The target is an anti-sigma factor antagonist from Dactylosporangium, or possibly one domain of it.

Target sequence: MGDAMVRTTRSGDALVVEVLGPLEAATVGALRSVVLDTIDAQRPAVLTVDLRRVPFMDSIGIGTLVAINNKTRDVGGRMEVRSPSPFVHRLLQVTGLTELFGLPDLPVDAPVSGAGVILPQQ

Starting minibinder: SVYEEFDKLRFEFAKIFRKYYKDPELEDKHVRIKKIFVKIFYLFDELEKTKDEKRREEIIKEIRKLMEEAKKILEEIKEIIKKQQ

This is the structural model for those sequences.
């Protein structure tokens, strides 16, 4: 119930993994297992992790993206990230991970909505 | 937990980085901290793959050592900012 949902879609030799909900300790266990098993089974040339529906992450969530990236490289593919919210994008940028995930660095003082500075949950 | 400790460190750095990311005096230190964070994330992946308790303890010790290195650099950043004021 509180687990993040994941949807996988195959398109040729590409795999799209859509994450539905927050990436955090309570949600990553089942997601990690499903995604890593799918990568082993399908050995995609390109894996795209779609973060459109991810409102936030903690260290365990970010670490899961790193694990997925490592697994994709282990099977000979490459991973990229698609559609992070402005908050998630800044989170990845501050941790130095944008290049690893195929994302550009953006000005961190760019305008955001009135709720645009969202602090990590504790 | 070591994850919670790392979350707090990342949050502290994020607050400073957002305010001072354009400061050329601080650029090298920002880069060094980010490289440390990336190493820590790779060690978290290794930790998840490791079952041997002795080896797990060694990995956690290395993560904490890297967090202390990042904290030291962050204190250097704070001292530079203080002198600029």
């Amino acid at each position: 119930m509180g687990d993040a949902m994941v949807r996988t879609t195959r398109s040729g030799d590409a795999l799209v993994v859509e994450v539905l909900g927050p990436l955090e300790a309570a949600t990553v266990g089942a997601l990690r297992s499903v995604v890593l098993d799918t990568i082993d089974a399908q050995r995609p040339a390109v894996l795209t992790v779609d973060l459109r529906r991810v409102p936030f992450m903690d260290s365990i969530g970010i670490g899961t993206l790193v694990a997925i990236n490592n697994k994709t490289r282990d099977v000979g593919g490459r991973m990229e990230v698609r559609s992070p919210s402005p908050f998630v994008h800044r989170l990845l940028q501050v941790t130095g991970l944008t290049e690893l995930f195929g994302l550009p660095d953006l000005p961190v003082d760019a305008p955001v909505s009135g709720a645009g500075v969202i602090l990590p949950q504790q | 937990s070591v994850y919670e400790e790392f979350d707090k460190l990342r949050f502290e750095f994020a607050k400073i980085f957002r305010k001072y990311y354009k400061d050329p005096e601080l650029e090298d230190k920002h880069v060094r901290i980010k490289k440390i964070f990336v190493k820590i994330f790779y060690l978290f992946d290794e930790l998840e793959k490791t079952k041997d308790e002795k080896r797990r303890e060694e990995i956690i010790k290395e993560i904490r050592k890297l967090m202390e290195e990042a904290k030291k650099i962050l204190e250097e950043i704070k001292e530079i900012i203080k002198k600029q004021q």

All structures here are computed, and every effect on binding is a prediction that no experiment has checked.

## Round 1

What happens when the starting binder, the first template, takes Y3Q in helix 1 with F37L and Y42F in helix 2?

Result: The variant is far inferior by the score and docks differently. Binder position 3 leaves target Ile60 for Ala115, and position 42 leaves target Val66 for Phe56 and Phe87. Position 37 remains marginal. Without its hydroxyl, the ring at 42 may prefer that aromatic patch, though any of the substitutions could contribute.

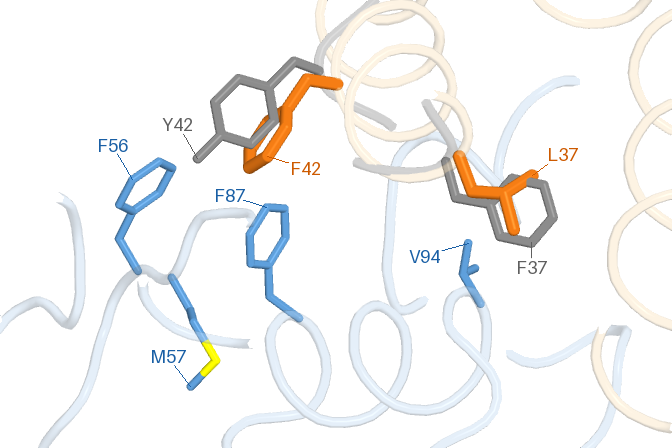
Y42F and F37L near target Phe56, Phe87 and Val94, with the old binder laid onto the new pose (old side chains gray, new ones orange, target residues blue). Dashes in these pictures mark polar contacts in a single prediction; the discussion ignores those that don't recur across predictions.

## Round 2

How does the binder respond to A14G in helix 1, Y21V in the following loop and F41S in helix 2?

Result: The modelled interface deteriorates sharply, and no reliable pose emerges. In the template, binder Phe41 lies against target Ser59, Ile62, Gly63, Val66, Thr95 and Leu97, a largely nonpolar surface that serine probably cannot cover. The binder also gives up Ala14, which touches target Val94, and Tyr21, which hydrogen-bonds to target Asp109.

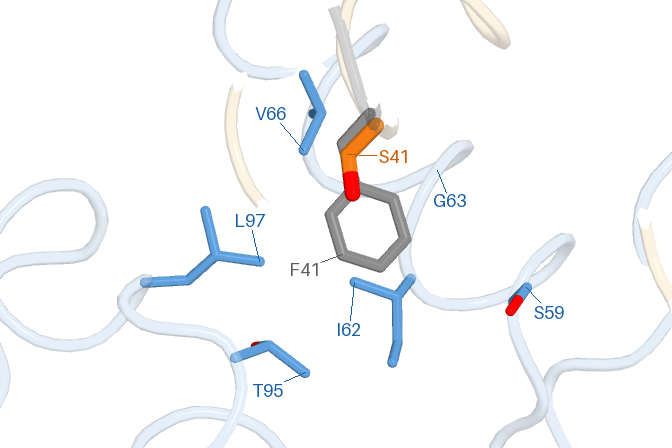
F41S overlaid on the template pose beside target Ile62, Val66 and Leu97.

## Round 3

What follows from R10K in helix 1 with D45N and E48N in helix 2?

Result: By the score this is far inferior, and its placement is uncertain. Binder Asp45 normally forms a salt bridge with target Arg32 and a hydrogen bond with Asn70, while binder Glu48 rests against the same arginine. Neutral amides plausibly weaken that attraction. Lysine may also fail to reproduce binder Arg10's hydrogen bond to target Ser59.

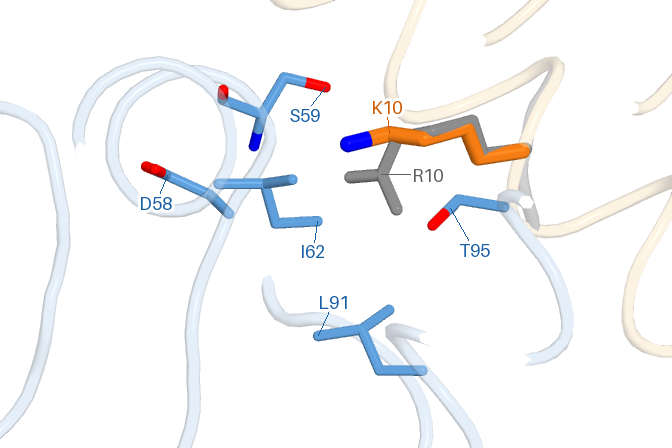
R10K overlaid on the template pose near target Ser59 and Thr95.

## Round 4

What do R18E, K22G and P24K do around the turn between helices 1 and 2?

Result: The modelled interface improves, and all three substitutions enter the template. Binder Glu18 grazes target Arg90 as well as Val108, so reversing the charge may relieve repulsion. Position 22 loses its salt bridge to target Asp109, and position 24 stays clear of the target. Binder Phe37 now packs against target Thr95, while Phe17 loses target Val108. The gain cannot be assigned to one substitution.

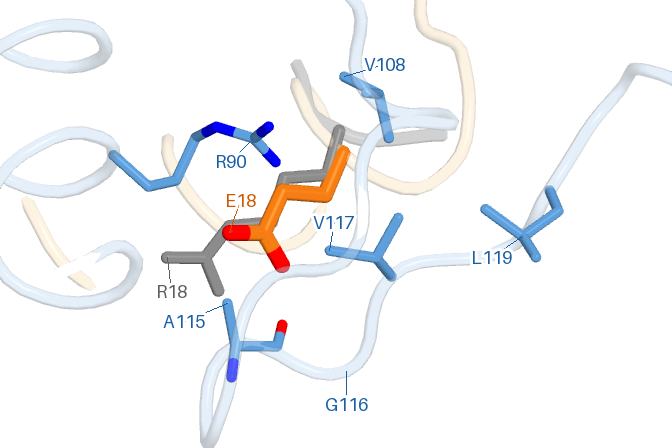
R18E near target Arg90 and Val108.

## Round 5

How do D7N and F17M in helix 1 fare with E48S in helix 2?

Result: The variant is far inferior by the score, with no settled docking. Binder Asp7 hydrogen-bonds to target Ser59, including its backbone, despite the like charge of target Asp58 nearby. Asparagine removes that repulsion but is a weaker acceptor. The binder also loses the Phe17 ring against target Gln93 and Val94, and the Glu48 acid beside target Arg32.

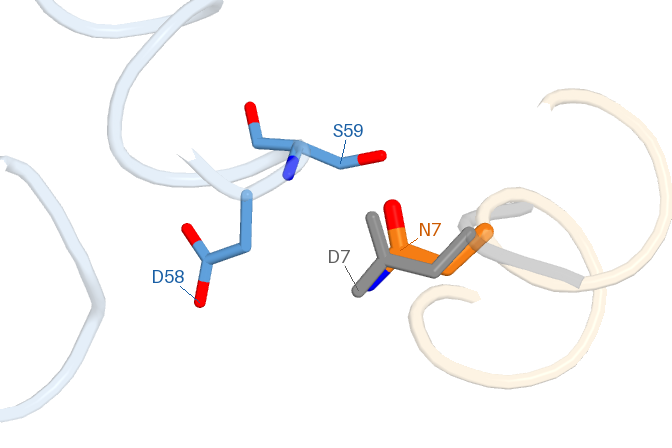
D7N overlaid on the template pose beside target Asp58 and Ser59.

## Round 6

What if F17T in helix 1 accompanies V38Y and Y42F in helix 2?

Result: The modelled interface deteriorates greatly, leaving the pose unresolved. Binder Val38 sits against target Gly96, where tyrosine may be too bulky. Threonine offers target Val94 less surface than binder Phe17, and binder Tyr42, beside target Val66 and Asn70, loses its hydroxyl.

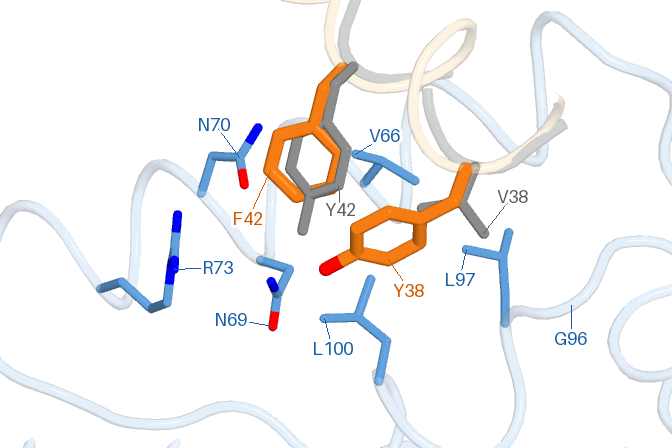
Y42F and V38Y near target Val66, Asn70 and Gly96.

## Round 7

Where do D7L, the loop substitution Y21M and K34Q in helix 2 lead?

Result: They yield a design far inferior by the score, without a dependable pose. A leucine side chain cannot make binder Asp7's hydrogen bonds to target Ser59. Binder Tyr21 against target Pro107 and Val108, and binder Lys34 along target Val94 to Gly96, are replaced too, so the cause is uncertain.

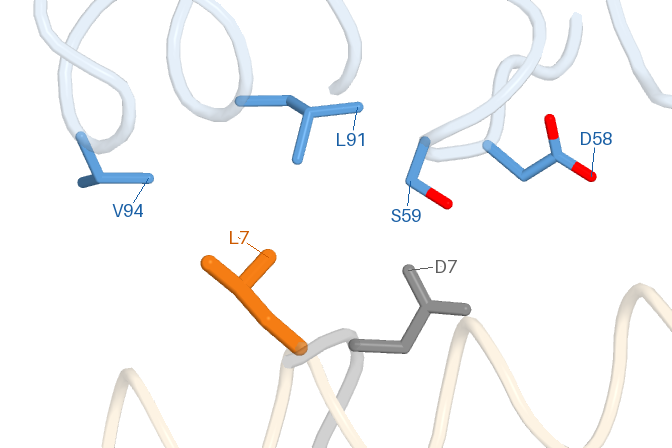
D7L near target Asp58 and Ser59.

## Round 8

What is the effect of Y3M and F17I in helix 1 plus K34F in helix 2?

Result: The modelled interface deteriorates severely, and the binder finds no clear position. Its aromatic rings against target Ile60 and Val94 are gone, and a rigid ring replaces the flexible lysine beside target Gly96. The new residues are all hydrophobic, suggesting that shape matters too.

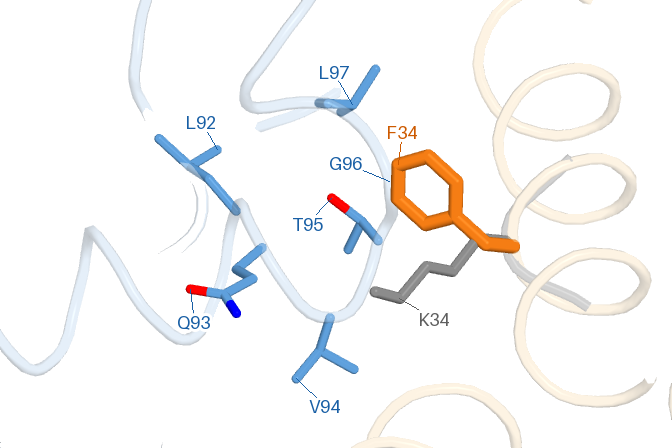
K34F overlaid on the template pose near target Val94, Thr95 and Gly96.

## Round 9

How does helix 1 handle R10K, F13L and F17G together?

Result: The score rates this far inferior, and no convincing complex forms. Binder Phe13 and Phe17 both cover target Val94, so shrinking them probably strips away nonpolar packing. The arginine that hydrogen-bonds to target Ser59 is also replaced.

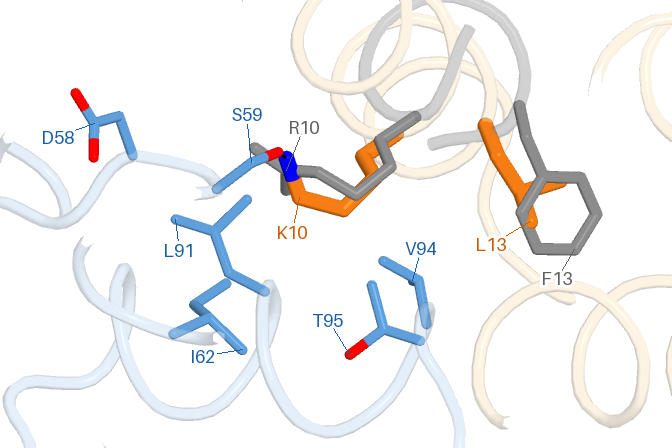
R10K and F13L near target Ser59, Val94 and Thr95.

## Round 10

What comes of F17Y and E18R in helix 1 alongside Y42F?

Result: The variant is inferior by the score and adopts another pose. Binder Tyr17 moves from target Gln93 and Val94 to Gly96, Leu97 and Leu100, and binder Arg18 forms a salt bridge with target Glu99. Binder Phe42 meets target Phe56 and Phe87, as in round 1, hinting that Y42F encourages the shift.

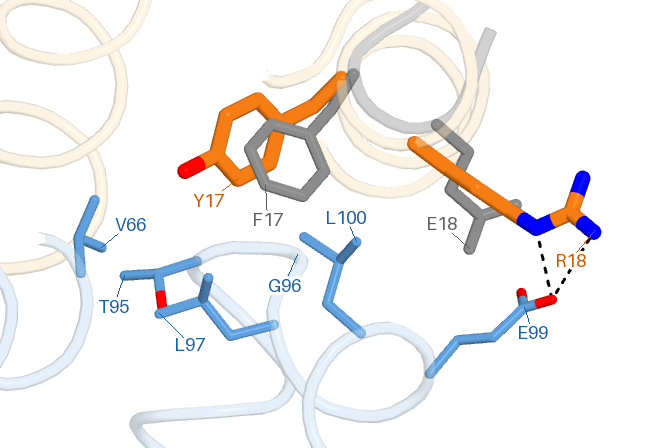
F17Y and E18R near target Leu97, Glu99 and Leu100, with the old binder laid onto the new pose.

## Round 11

What do D7S and R10K in helix 1 bring when combined with F41I?

Result: The modelled interface deteriorates markedly, with no trustworthy pose. Both binder side chains that hydrogen-bond to target Ser59 change. Branched isoleucine is also unlikely to span target Ile62, Val66 and Leu97 as binder Phe41's flat ring does.

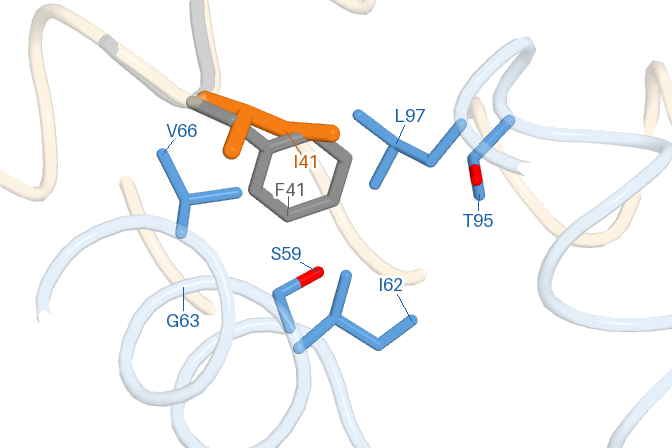
F41I overlaid on the template pose beside target Ile62, Val66 and Leu97.

## Round 12

How do F17L, Y21G and F41W play out across helix 1, the loop and helix 2?

Result: This combination is far inferior by the score, and its docking is indeterminate. Tryptophan may overfill the target site around Gly63, which would suggest a close fit for binder Phe41. However, the binder also loses its rings against target Val94 and Val108.

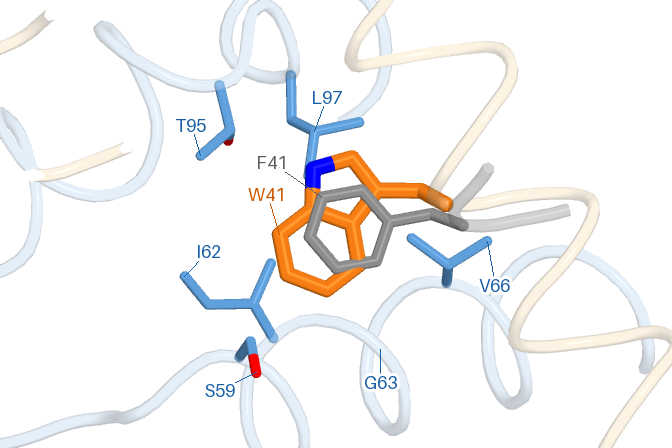
F41W among target Ile62, Gly63, Val66 and Leu97.

## Round 13

What happens with F6R in helix 1 and Y42H and D45Y in helix 2?

Result: The modelled interface deteriorates steeply, and no pose is well supported. Tyrosine at binder position 45 cannot keep the salt bridge to target Arg32, and histidine at 42 offers target Val66 a smaller, more polar ring. Binder Phe6 only brushes target Ser59, so its contacts explain little.

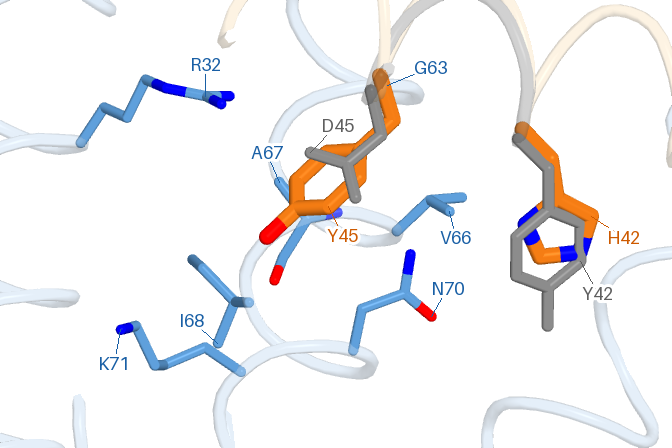
Y42H and D45Y overlaid on the template pose near target Arg32, Val66 and Asn70.

## Round 14

How does the template take D7I and E18D in helix 1 with Y42M?

Result: By the score the variant is far inferior, and it lacks a credible pose. Isoleucine removes binder Asp7's polar link to target Ser59, and methionine removes the ring beside target Val66 and Asn70. Binder position 18 stays acidic but has less reach toward target Arg90.

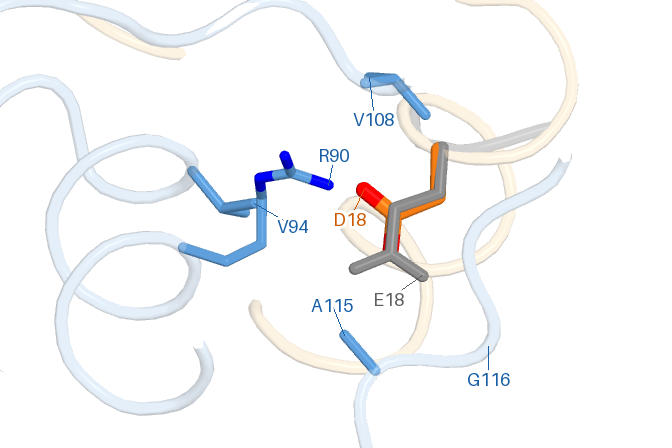
E18D overlaid on the template pose near target Arg90 and Val108.

## Round 15

What results from R10I and A14G in helix 1 with E68D in helix 3?

Result: The variant is far superior by the score and becomes the template. Binder position 10 trades its hydrogen bond to target Ser59 for packing against Thr95 and Ile118, so a compact nonpolar residue may suit this spot better than a long charged one. Binder Gly14 only skims target Val94, which binder Phe13 and Lys34 also stop packing against, while Phe17 regains target Val108. Binder Asp68 makes no lasting target contact. R10I is a plausible driver but is not tested alone.

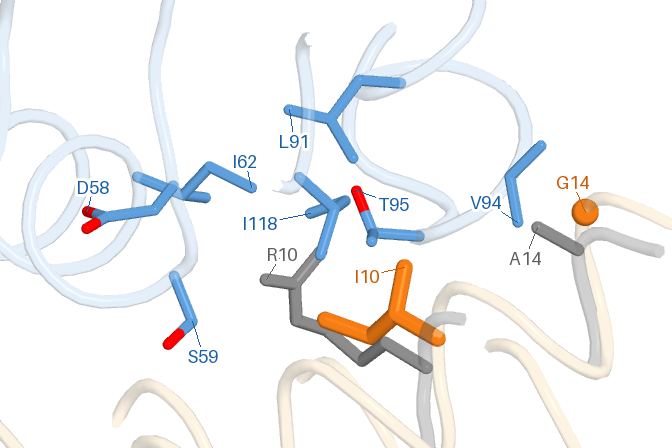
R10I and A14G near target Val94, Thr95 and Ile118.

## Round 16

What do F17Y and E18R do on this template, together with R55K in helix 3?

Result: The design is about level by the score, so the template is kept. Binder Tyr17 adds a hydrogen bond to target Gln93, while position 18 loses the salt bridge that Glu18 now makes with target Arg90. These effects may cancel. Binder position 55 is outside the interface.

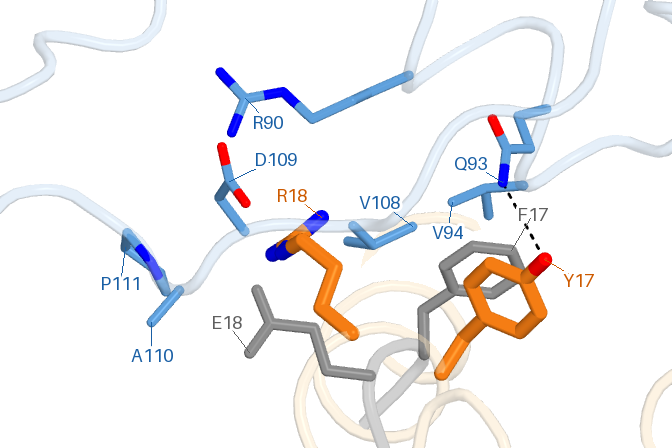
F17Y and E18R near target Arg90, Gln93 and Val108.

## Round 17

How do F13H and F17D in helix 1 combine with E48K?

Result: The modelled interface deteriorates heavily, with no well-defined pose. Aspartate replaces the binder ring covering target Val94 and Val108, probably an unfavorable place for charge. Lysine at binder position 48 may repel target Arg32. Binder Phe13 has only a faint contact with target Val94 to lose.

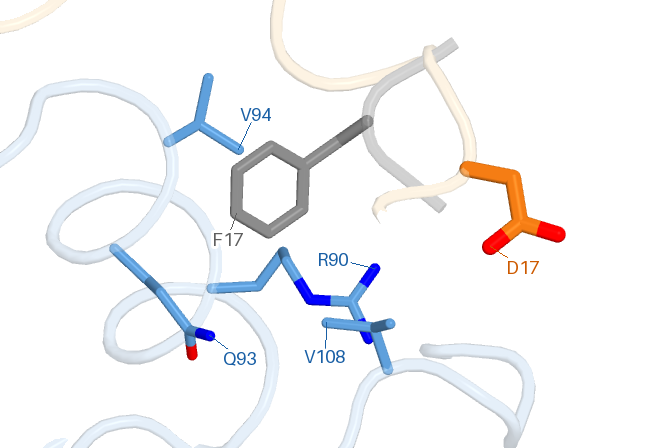
F17D overlaid on the template pose near target Arg90, Gln93, Val94 and Val108.

## What the target wants

The best design comes from round 15 and carries R10I, A14G, R18E, K22G, P24K and E68D. It is far superior to the start by the score, with a confidently predicted interface.

Final sequence: SVYEEFDKLIFEFGKIFEKYYGDKELEDKHVRIKKIFVKIFYLFDELEKTKDEKRREEIIKEIRKLMDEAKKILEEIKEIIKKQQ

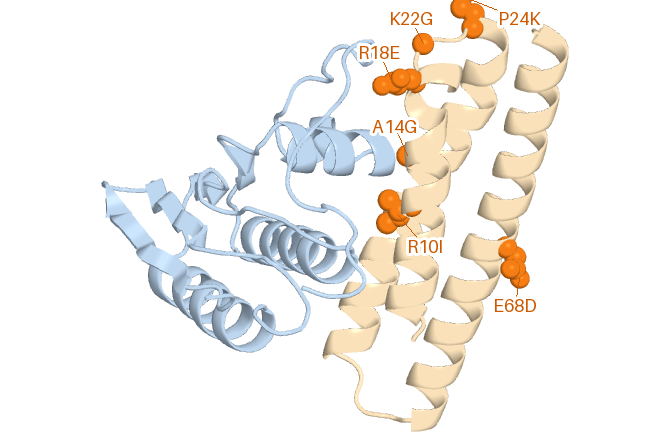
The whole final complex, with the target pale blue, the binder pale orange and side chains that differ from the start as orange spheres.

Because substitutions always come in groups, preferences at single positions are inferences. On binder helix 2, the predictions favor Phe41 against target Ile62, Val66 and Leu97, Tyr42 beside target Val66 and Asn70, and acids at 45 and 48 facing target Arg32.

On helix 1, they favor Asp7 hydrogen-bonding to target Ser59, nonpolar Ile10 against target Thr95 and Ile118, and phenylalanine or tyrosine at 17 over target Val94 and Val108. Binder Glu18 complements target Arg90 but appears replaceable. Binder Tyr3 and Tyr21 cover the edges, at target Ile60 and Val108.

The predictions argue against resizing binder Phe41, removing the ring at 17 or the hydroxyl at 42, adding bulk beside target Gly96, and giving up the acids at 7, 45 and 48.